The binder covers a surface of large ribosomal subunit protein uL23 from Chlamydia abortus made up of the N-terminal residues, a short helical turn, the strand that follows and the end of a neighbouring helix. The patch mixes charged side chains with aromatic and aliphatic ones.

Target sequence: MKDPYDVIKRHYVTEKAKTLEGLSLGNGEGKKKGSYCKHPKYTFIVDSNATKPLIAQALESIYADKKVKVKSVNTICVKPQPARMFRGKRKGKTAGFKKAVVTFYEGHSIG

Starting nanobody (VHH): EVQLVESGGGLVQPGGSLRLSCAASGFTIEKHHISWVRQAPGKGLEWIGRILPSGNALYNPSLKSLVTISRDNSKNTLYLQMNSLRAEDTATYYCATRRDDGYDYYRKEYWGQGTTVTVSS

Computed backbone of the complex, before any changes:
């Protein structure tokens, strides 16, 4: 078995990603009840060669203590970009990466 | 400056046990994920397991009953306990970690030089 953390490189946390995750929690204290979503979506940076089944398997291994099951995986391949700021910054290219937007079953949460 | 040094390898009889060490410097192992990986002669890399900052470990299911990963934070040292060793466990054993600086999606990997375990009568 491949190391699950070679497949799932990091949890991708932006304001948009936090909003998608927040829809899943259903916590009345930090969220409006009308914004609750039963199928939360989480965004991860994954290995560029990872397949959707492999991503699901890895996440279920990583978050086994949360007993989550993956409902769906959508991937977005982000190509390498030229260094966008070479004035006062190191030259080179950004590495390409793959984003995975992962939906867990209702009631499942990693947060 | 980040350095990992494996030790404890050697010749061991089939059925024997061995504990490998991975001494870390330049970072605190308690705050990082660290993996054990092995490479048998003429074979590819095989993932053994990973210890998390929480202290919990994940294992390759095929090796789970034979190995235990632990650490001693006061010595900044990771351990791999191996039991019931067989000739097929002959390999070079490495520890490895990735540094996360928050802006590099393909983080730099740090590997030790490896320690060789030979299981032979």
């Amino acid at each position: 078995m491949k190391d699950p953390y070679d497949v799932i490189k990091r949890h991708y946390v932006t304001e948009k990603a936090k909003t998608l995750e927040g829809l899943s929690l259903g916590n009345g204290e930090g969220k409006k009840k009308g914004s609750y979503c039963k199928h939360p979506k989480y965004t991860f940076i994954v290995d560029s060669n990872a397949t959707k089944p492999l991503i699901a398997q890895a996440l279920e291994s990583i978050y086994a203590d949360k007993k989550v099951k993956v409902k769906s995986v959508n991937t977005i391949c982000v190509k390498p970009q030229p260094a966008r700021m070479f004035r006062g910054k190191r030259k080179g290219k950004t590495a390409g990466f793959k984003k995975a937007v992962v939906t867990f079953y209702e009631g499942h949460s990693i947060g | 400056e980040v350095q990992l040094v494996e030790s404890g390898g050697g010749l061991v009889q089939p059925g024997g046990s061995l504990r490998l060490s991975c001494a870390a410097s330049g970072f605190t192992i308690e705050k990082h994920h660290i993996s054990w990986v092995r490479q048998a002669p003429g074979k590819g890399l095989e993932w053994i397991g990973r210890i998390l900052p929480s202290g919990n470990a994940l294992y390759n299911p095929s090796l789970k009953s034979l190995v235990t990963i632990s650490r001693d934070n006061s010595k900044n040292t990771l351990y791999l306990q191996m039991n019931s060793l067989r000739a097929e466990d002959t390999a070079t054993y490495y520890c490895a970690t990735r540094r996360d600086d928050g802006y590099d999606y393909y983080r730099k990997e740090y590997w030790g030089q490896g320690t060789t375990v030979t299981v032979s009568s």

Residues are numbered sequentially along each chain, not by an antibody scheme. All structures and changes in binding described here are computed, and none is measured. The starting nanobody has no reliable modelled position on the target.

## Design 1: CDR1 and CDR3

Introduce E30→S, Y103→D and Y105→F, and what you get is no real shift in predicted binding. The nanobody cannot be placed reliably before or after, so there are no contacts to interpret. The starting sequence remains the best design so far.

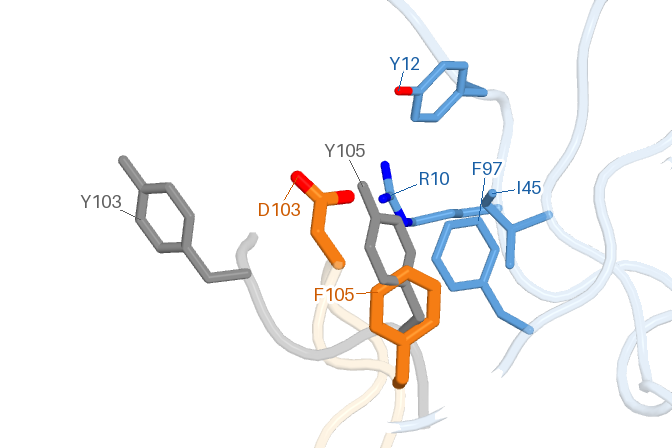
Y105→F and Y103→D with target R10, Y12, I45 and F97, showing old side chains in gray, new ones in orange and target residues in blue. Dashes in these pictures mark polar contacts in a single prediction; a bond that most other predictions lack is treated as absent in the text.

## Design 2: two tyrosines

Our model estimates that Y103→D and Y105→F leave binding about the same. Trading one CDR3 ring for a carboxylate and removing the hydroxyl from another still yields no dependable pose, and neither mutation is kept.

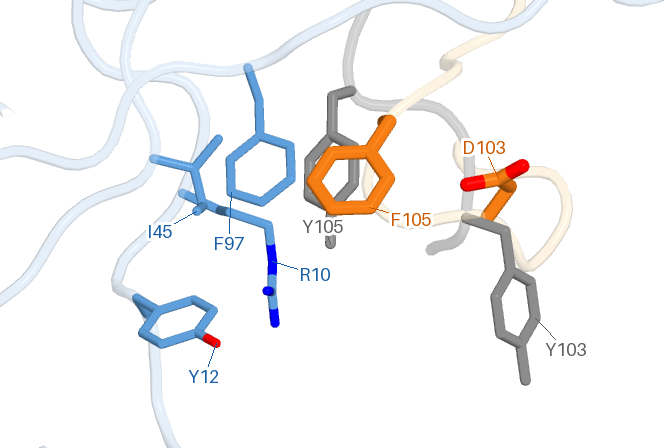
Y105→F and Y103→D with target R10, Y12, I45 and F97.

## Design 3: one mutation per loop

Modelling H33→I, L52→N and G102→W against the target places them below the best design so far. With both poses uncertain, contacts cannot explain the decline. The starting sequence stays.

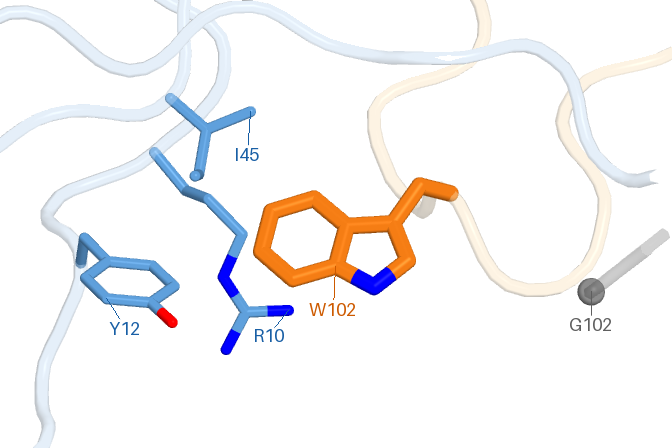
G102→W with target R10, Y12 and I45, the old binder overlaid on the new pose.

## Design 4: positions 32, 100 and 105

H32→R, D100→V and Y105→F, compared with the best design so far, are predicted to enhance affinity greatly. The nanobody now takes up a defined position. In CDR3, F105 nestles among target Y5, I8, K9 and I62 and makes a backbone-to-backbone hydrogen bond with K9, while V100 rests against target Y5. R32, in CDR1, has no lasting contact.

This largely nonpolar patch plausibly suits valine better than aspartate, whose charge is costly to bury, and it may also prefer a ring without a hydroxyl. Y105→F brings no gain alongside the other mutations of designs 1 and 2, however, and none of the three is tested alone. All are carried forward.

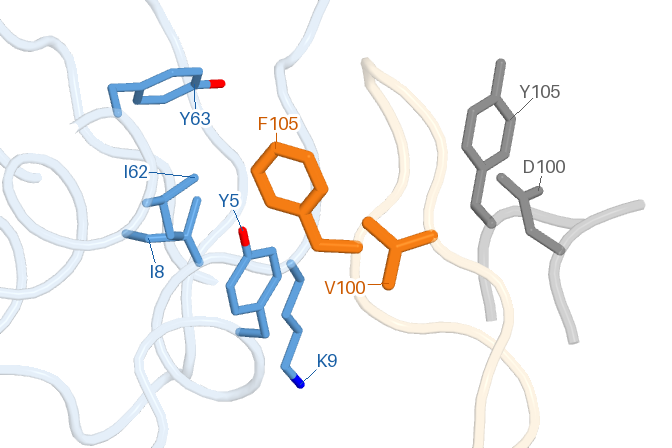
Y105→F and D100→V with target Y5, I8, K9, I62 and Y63, the old binder overlaid on the new pose.

## Design 5: positions 31, 34 and 103

The computed verdict on K31→E, I34→M and Y103→D is essentially unchanged binding. Neither CDR1 position engages the target. Like the tyrosine, D103 lies against target H11 and V13 and pairs its backbone with that of H11, and it adds another hydrogen bond to H11. Meanwhile, binder E109 comes near target D3, a repulsion that may offset the extra bond. Design 4 remains the best design so far.

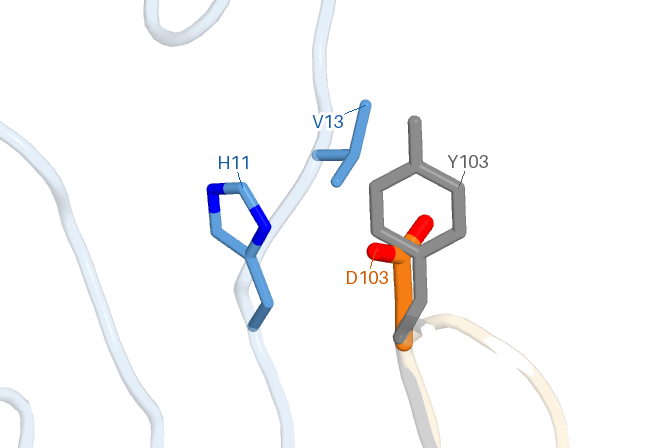
Y103→D with target H11 and V13.

## Design 6: positions 29, 30, 102 and 108

Applied to this binder, I29→F, E30→S, G102→E and K108→D are predicted to be detrimental to binding. Positions 29, 30 and 108 have no persistent contact in either form. G102 grazes target H11 and Y63, and E102 grazes only H11.

Elsewhere, binder Y106 loses its packing and backbone hydrogen bond with target K9, while binder N60 gains a bond to the backbone of target M1. Two more acids in an already acidic CDR3 may disturb the loop, although the cause is not isolated. The set is dropped.

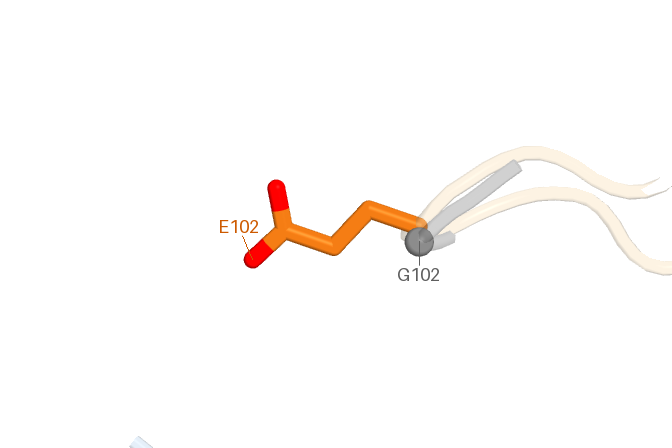
G102→E, with no target residue near enough to draw.

## Design 7: positions 33, 50, 103 and 106

Introduce H33→I, R50→Y, Y103→N and Y106→R, and what you get is a steep decline in predicted binding. All four original residues sit at the interface. H33 in CDR1 and R50 in CDR2 lean on target Y5, and R50 forms a salt bridge with target D3. Y103 and Y106 make backbone hydrogen bonds to target H11 and K9, respectively.

The mutant has no trustworthy pose and is discarded. Tyrosine cannot replace the charge of R50, and arginine at 106 would bring a positive charge near target K9, so either could contribute.

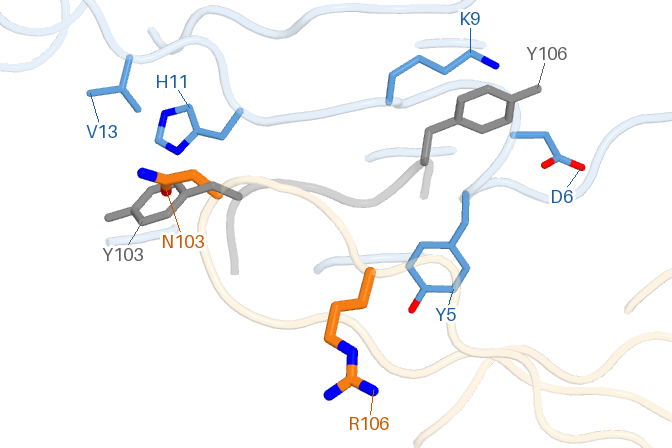
Y103→N and Y106→R with target Y5, D6, K9, H11 and V13.

## Design 8: positions 57, 103 and 109

Our model estimates that A57→I, Y103→D and E109→D make little difference to binding. Position 57, in CDR2, stays out of contact. D103 gains its extra hydrogen bond to target H11 but loses touch with V13, and binder Y106 comes away from target D6. Shortening the acid at 109 still leaves a negative charge near D6. These small changes may cancel, and design 4 stands.

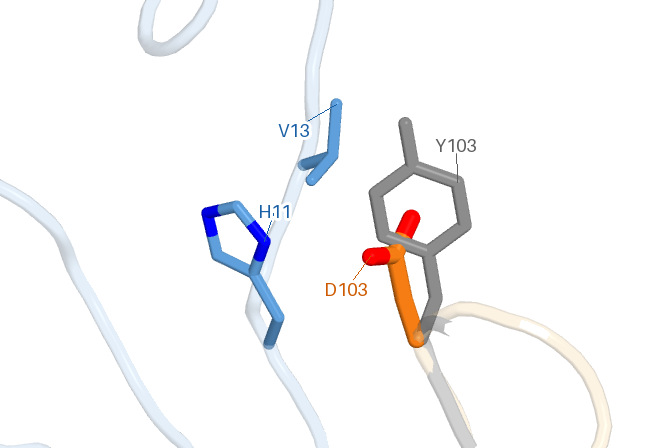
Y103→D with target H11 and V13.

## Design 9: positions 31, 103 and 108

Modelling K31→E, Y103→D and K108→R places them far below the best design so far. The pose becomes uncertain, including the hold of position 103 on target H11 and V13. The first two mutations are tolerated in design 5, which casts suspicion on K108→R or on the combination. Neither lysine has a steady target contact, so the contacts do not explain the loss. Nothing is kept.

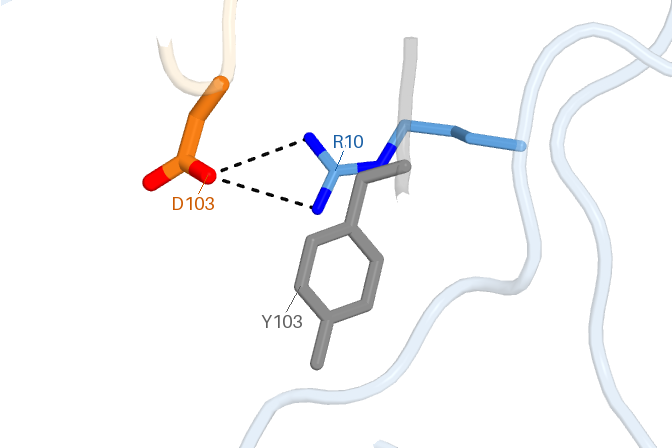
Y103→D with target R10, the old binder overlaid on the new pose.

## Design 10: positions 34, 57, 102 and 103

I34→M, A57→I, G102→E and Y103→D, compared with the best design so far, are predicted to enhance affinity slightly. Positions 34 and 57 stay off the interface, and E102 only brushes target Y63. D103 retains the backbone bond to target H11 and the packing against H11 and V13, and adds a hydrogen bond to H11.

That bond may help, but it also appears in designs 5 and 8 without a net gain, so the small advance belongs to the combination. All four mutations are carried forward.

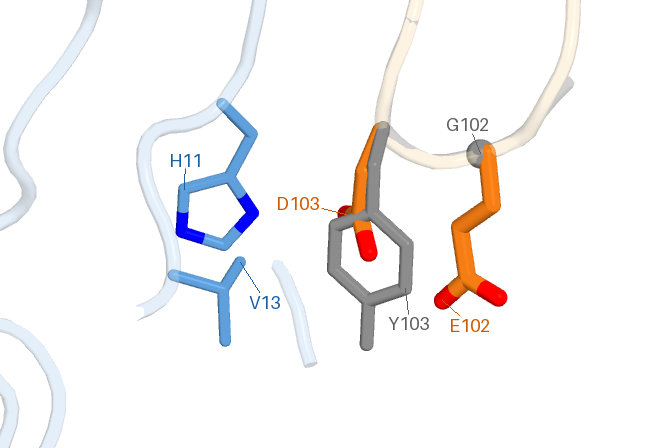
Y103→D and G102→E with target H11 and V13.

## Design 11: two glutamates

The computed verdict on D104→E and F105→E is sharply reduced binding. Beforehand, D104 lies against target R10 and F105 fills the space among target Y5, I8, K9 and I62. Afterwards, the nanobody cannot be placed with confidence. Lengthening an acid is the milder change, so the likelier cause is a charge replacing a ring in mostly hydrophobic surroundings. Design 10 stays.

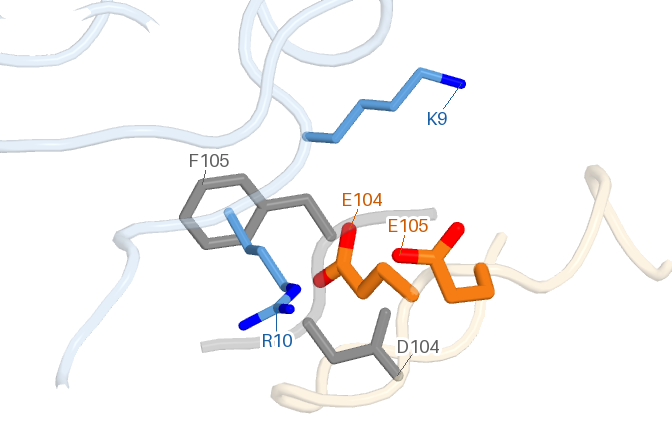
F105→E and D104→E with target K9 and R10, the old binder overlaid on the new pose.

## Design 12: positions 50, 102 and 106

Applied to this binder, R50→H, E102→W and Y106→Q are predicted to weaken binding. The nanobody shifts on the target. Where E102 hardly makes contact, W102 spreads over target I8, R10, H11, F44, I62 and Y63. H50 still touches target Y5 and now hydrogen-bonds to S61, and binder H33 gains a hydrogen bond to Y5.

In exchange, the salt bridge to target D3 disappears, and Q106 retains neither the packing nor the backbone bond with target K9. Framework W47 gives up its contacts with target K2 and D3 for one with M1, and binder L58 leaves Y5. The new contacts apparently do not repay the loss of the old ones, and the mutations are dropped.

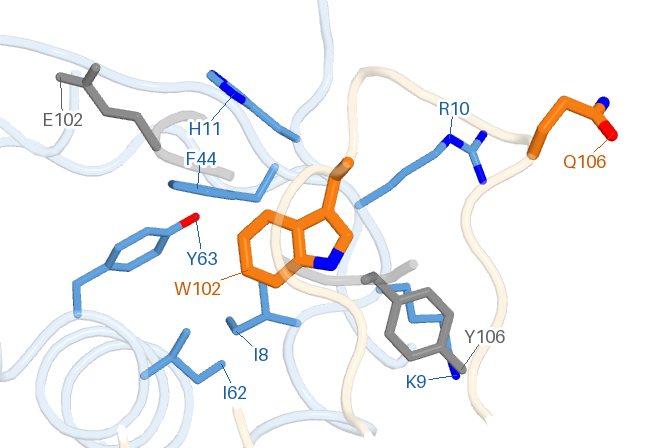
E102→W and Y106→Q with target I8, K9, R10, H11, F44, I62 and Y63, the old binder overlaid on the new pose.

## Design 13: positions 58, 103 and 105

Introduce L58→F, D103→A and F105→W, and what you get is a large fall in predicted binding. No reliable pose remains. L58, in CDR2, and F105 both sit against target Y5 in design 10, and bulkier replacements may not fit there. Alanine at 103 could keep a backbone bond to target H11, but its side chain cannot form hydrogen bonds. The effects cannot be separated, and none of the three is kept.

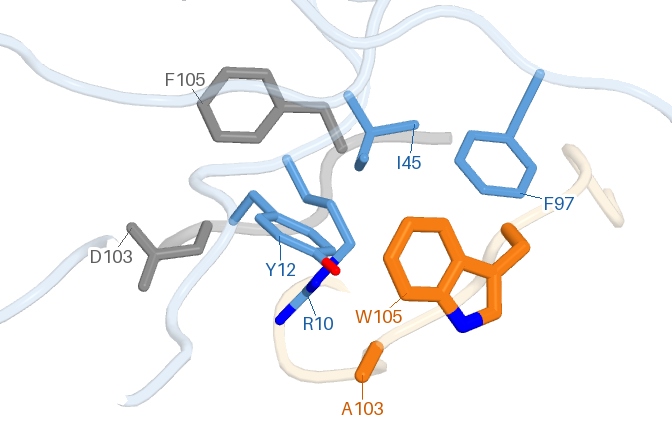
F105→W and D103→A with target R10, Y12, I45 and F97, the old binder overlaid on the new pose.

## Design 14: along CDR3

Our model estimates that R99→K, D101→T, D103→Y and K108→D leave binding about level. Of these positions, only 103 holds the target. The tyrosine keeps the backbone bond to target H11 and the contacts with H11 and V13, exchanging the extra H11 hydrogen bond for one to target K18. Binder Y106 lets go of target K9 but bonds to D6. These trades seem to balance, and design 10 remains the best design so far.

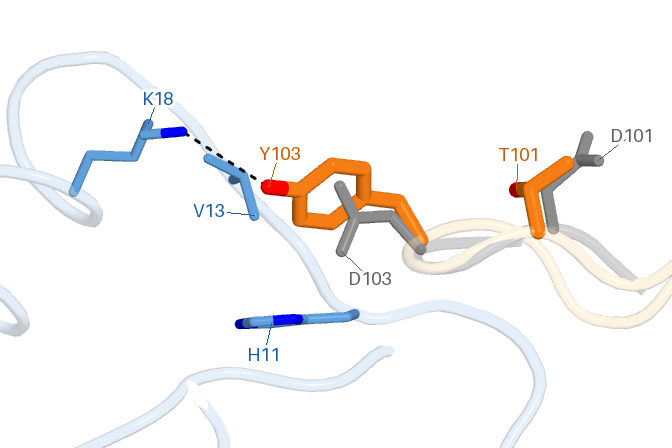
D103→Y and D101→T with target H11, V13 and K18.

## Design 15: positions 50 and 106

Modelling R50→N and Y106→E puts them far beneath the best design so far. The pose is no longer well defined. Asparagine is short and neutral, so it cannot reproduce the salt bridge to target D3 and may not reach Y5. Glutamate at 106 removes the ring from a residue that lies against target K9, and may be repelled by target D6. Both mutations are discarded.

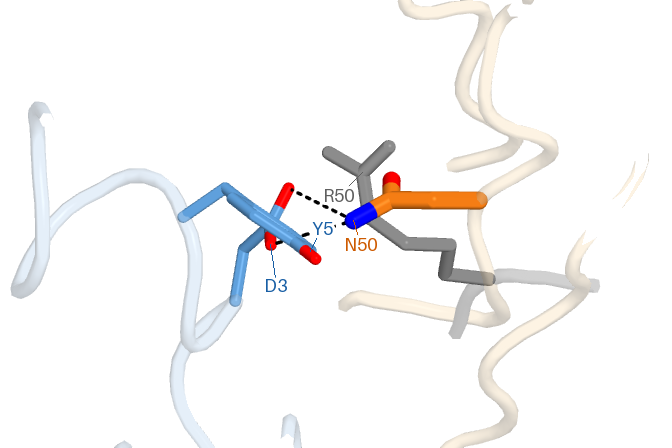
R50→N with target D3 and Y5.

## Design 16: two aspartates

D103→Y and D104→H, compared with the best design so far, are predicted to enhance affinity. Y103 gives up the extra hydrogen bond to target H11 but keeps the backbone bond and the packing against H11 and V13. H104 lies against target R10, as the aspartate does.

The contacts alone do not explain the gain. A histidine ring may offer the arginine a broader surface, or the loop may benefit from carrying fewer acids. D103→Y brings no net gain in design 14, which points tentatively to H104 or to the pair. Both are carried forward.

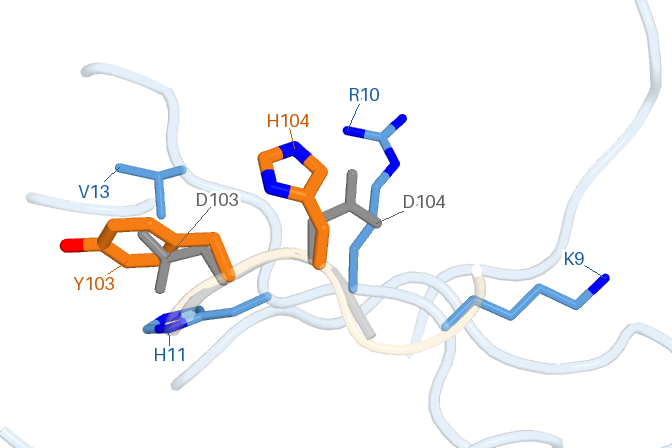
D103→Y and D104→H with target K9, R10, H11 and V13.

## Design 17: positions 58 and 103

The computed verdict on L58→Y and Y103→S is greatly reduced binding. L58 touches target Y5 and Y103 covers target H11 and V13, whereas the mutant has no dependable pose. As in design 13, a ring at 58 comes with a small side chain at 103, so crowding at Y5, lost packing along the strand, or both could be responsible. Neither mutation is kept.

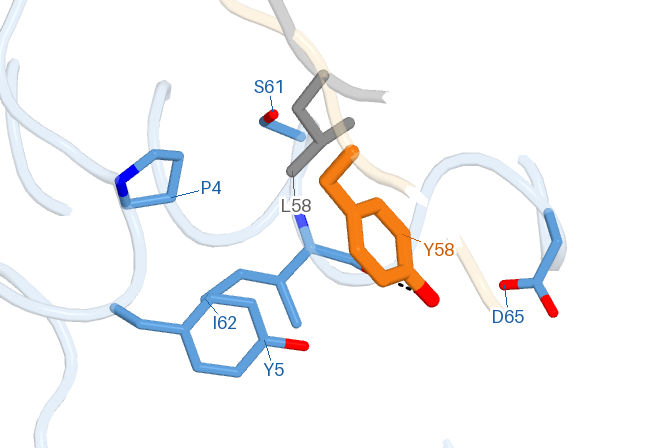
L58→Y with target P4, Y5, S61, I62 and D65.

## What the predictions favor

The best design overall is design 16: EVQLVESGGGLVQPGGSLRLSCAASGFTIEKRHMSWVRQAPGKGLEWIGRILPSGNILYNPSLKSLVTISRDNSKNTLYLQMNSLRAEDTATYYCATRRVDEYHFYRKEYWGQGTTVTVSS

It differs from the start by H32→R, I34→M, A57→I, D100→V, G102→E, D104→H and Y105→F. It is predicted to bind far better than the starting nanobody, with moderate confidence in the modelled interface.

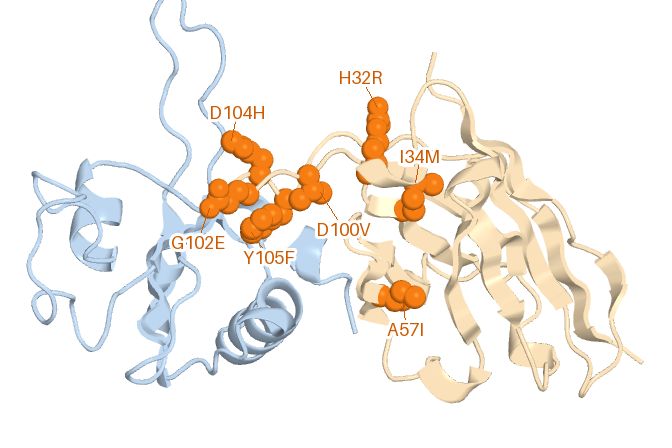
The whole final complex, with the target in pale blue, the binder in pale orange and side chains that differ from the start as orange spheres.

The predictions favor a binder that surrounds target Y5 and pairs its CDR3 backbone with the adjacent strand. Phenylalanine at 105 and a compact nonpolar valine at 100 cover the hydrophobic patch, with binder H33, R50 and L58 also enclosing Y5. Along the strand, binder positions 103, 105 and 106 make backbone bonds to target H11 and K9. Tyrosine or aspartate serves at 103, and the preferred combination is Y103 and H104, with tyrosine retained at 106.

The target's acids are met by arginines, with binder R50 bridging to D3 and binder R98, which is never varied, bridging to D6. Framework W47 and P61 cover the target's N-terminus. Binder E109 remains near the like-charged D6, and no uncharged replacement is tested.

The changes to avoid are known only from combinations: a charge or a bulkier ring at 105, aromatics at 58, alanine, serine or asparagine at 103, and replacing R50 and Y106 together. The predictions favor keeping the salt bridge to target D3 and the fit around Y5 over gaining contact elsewhere at their expense.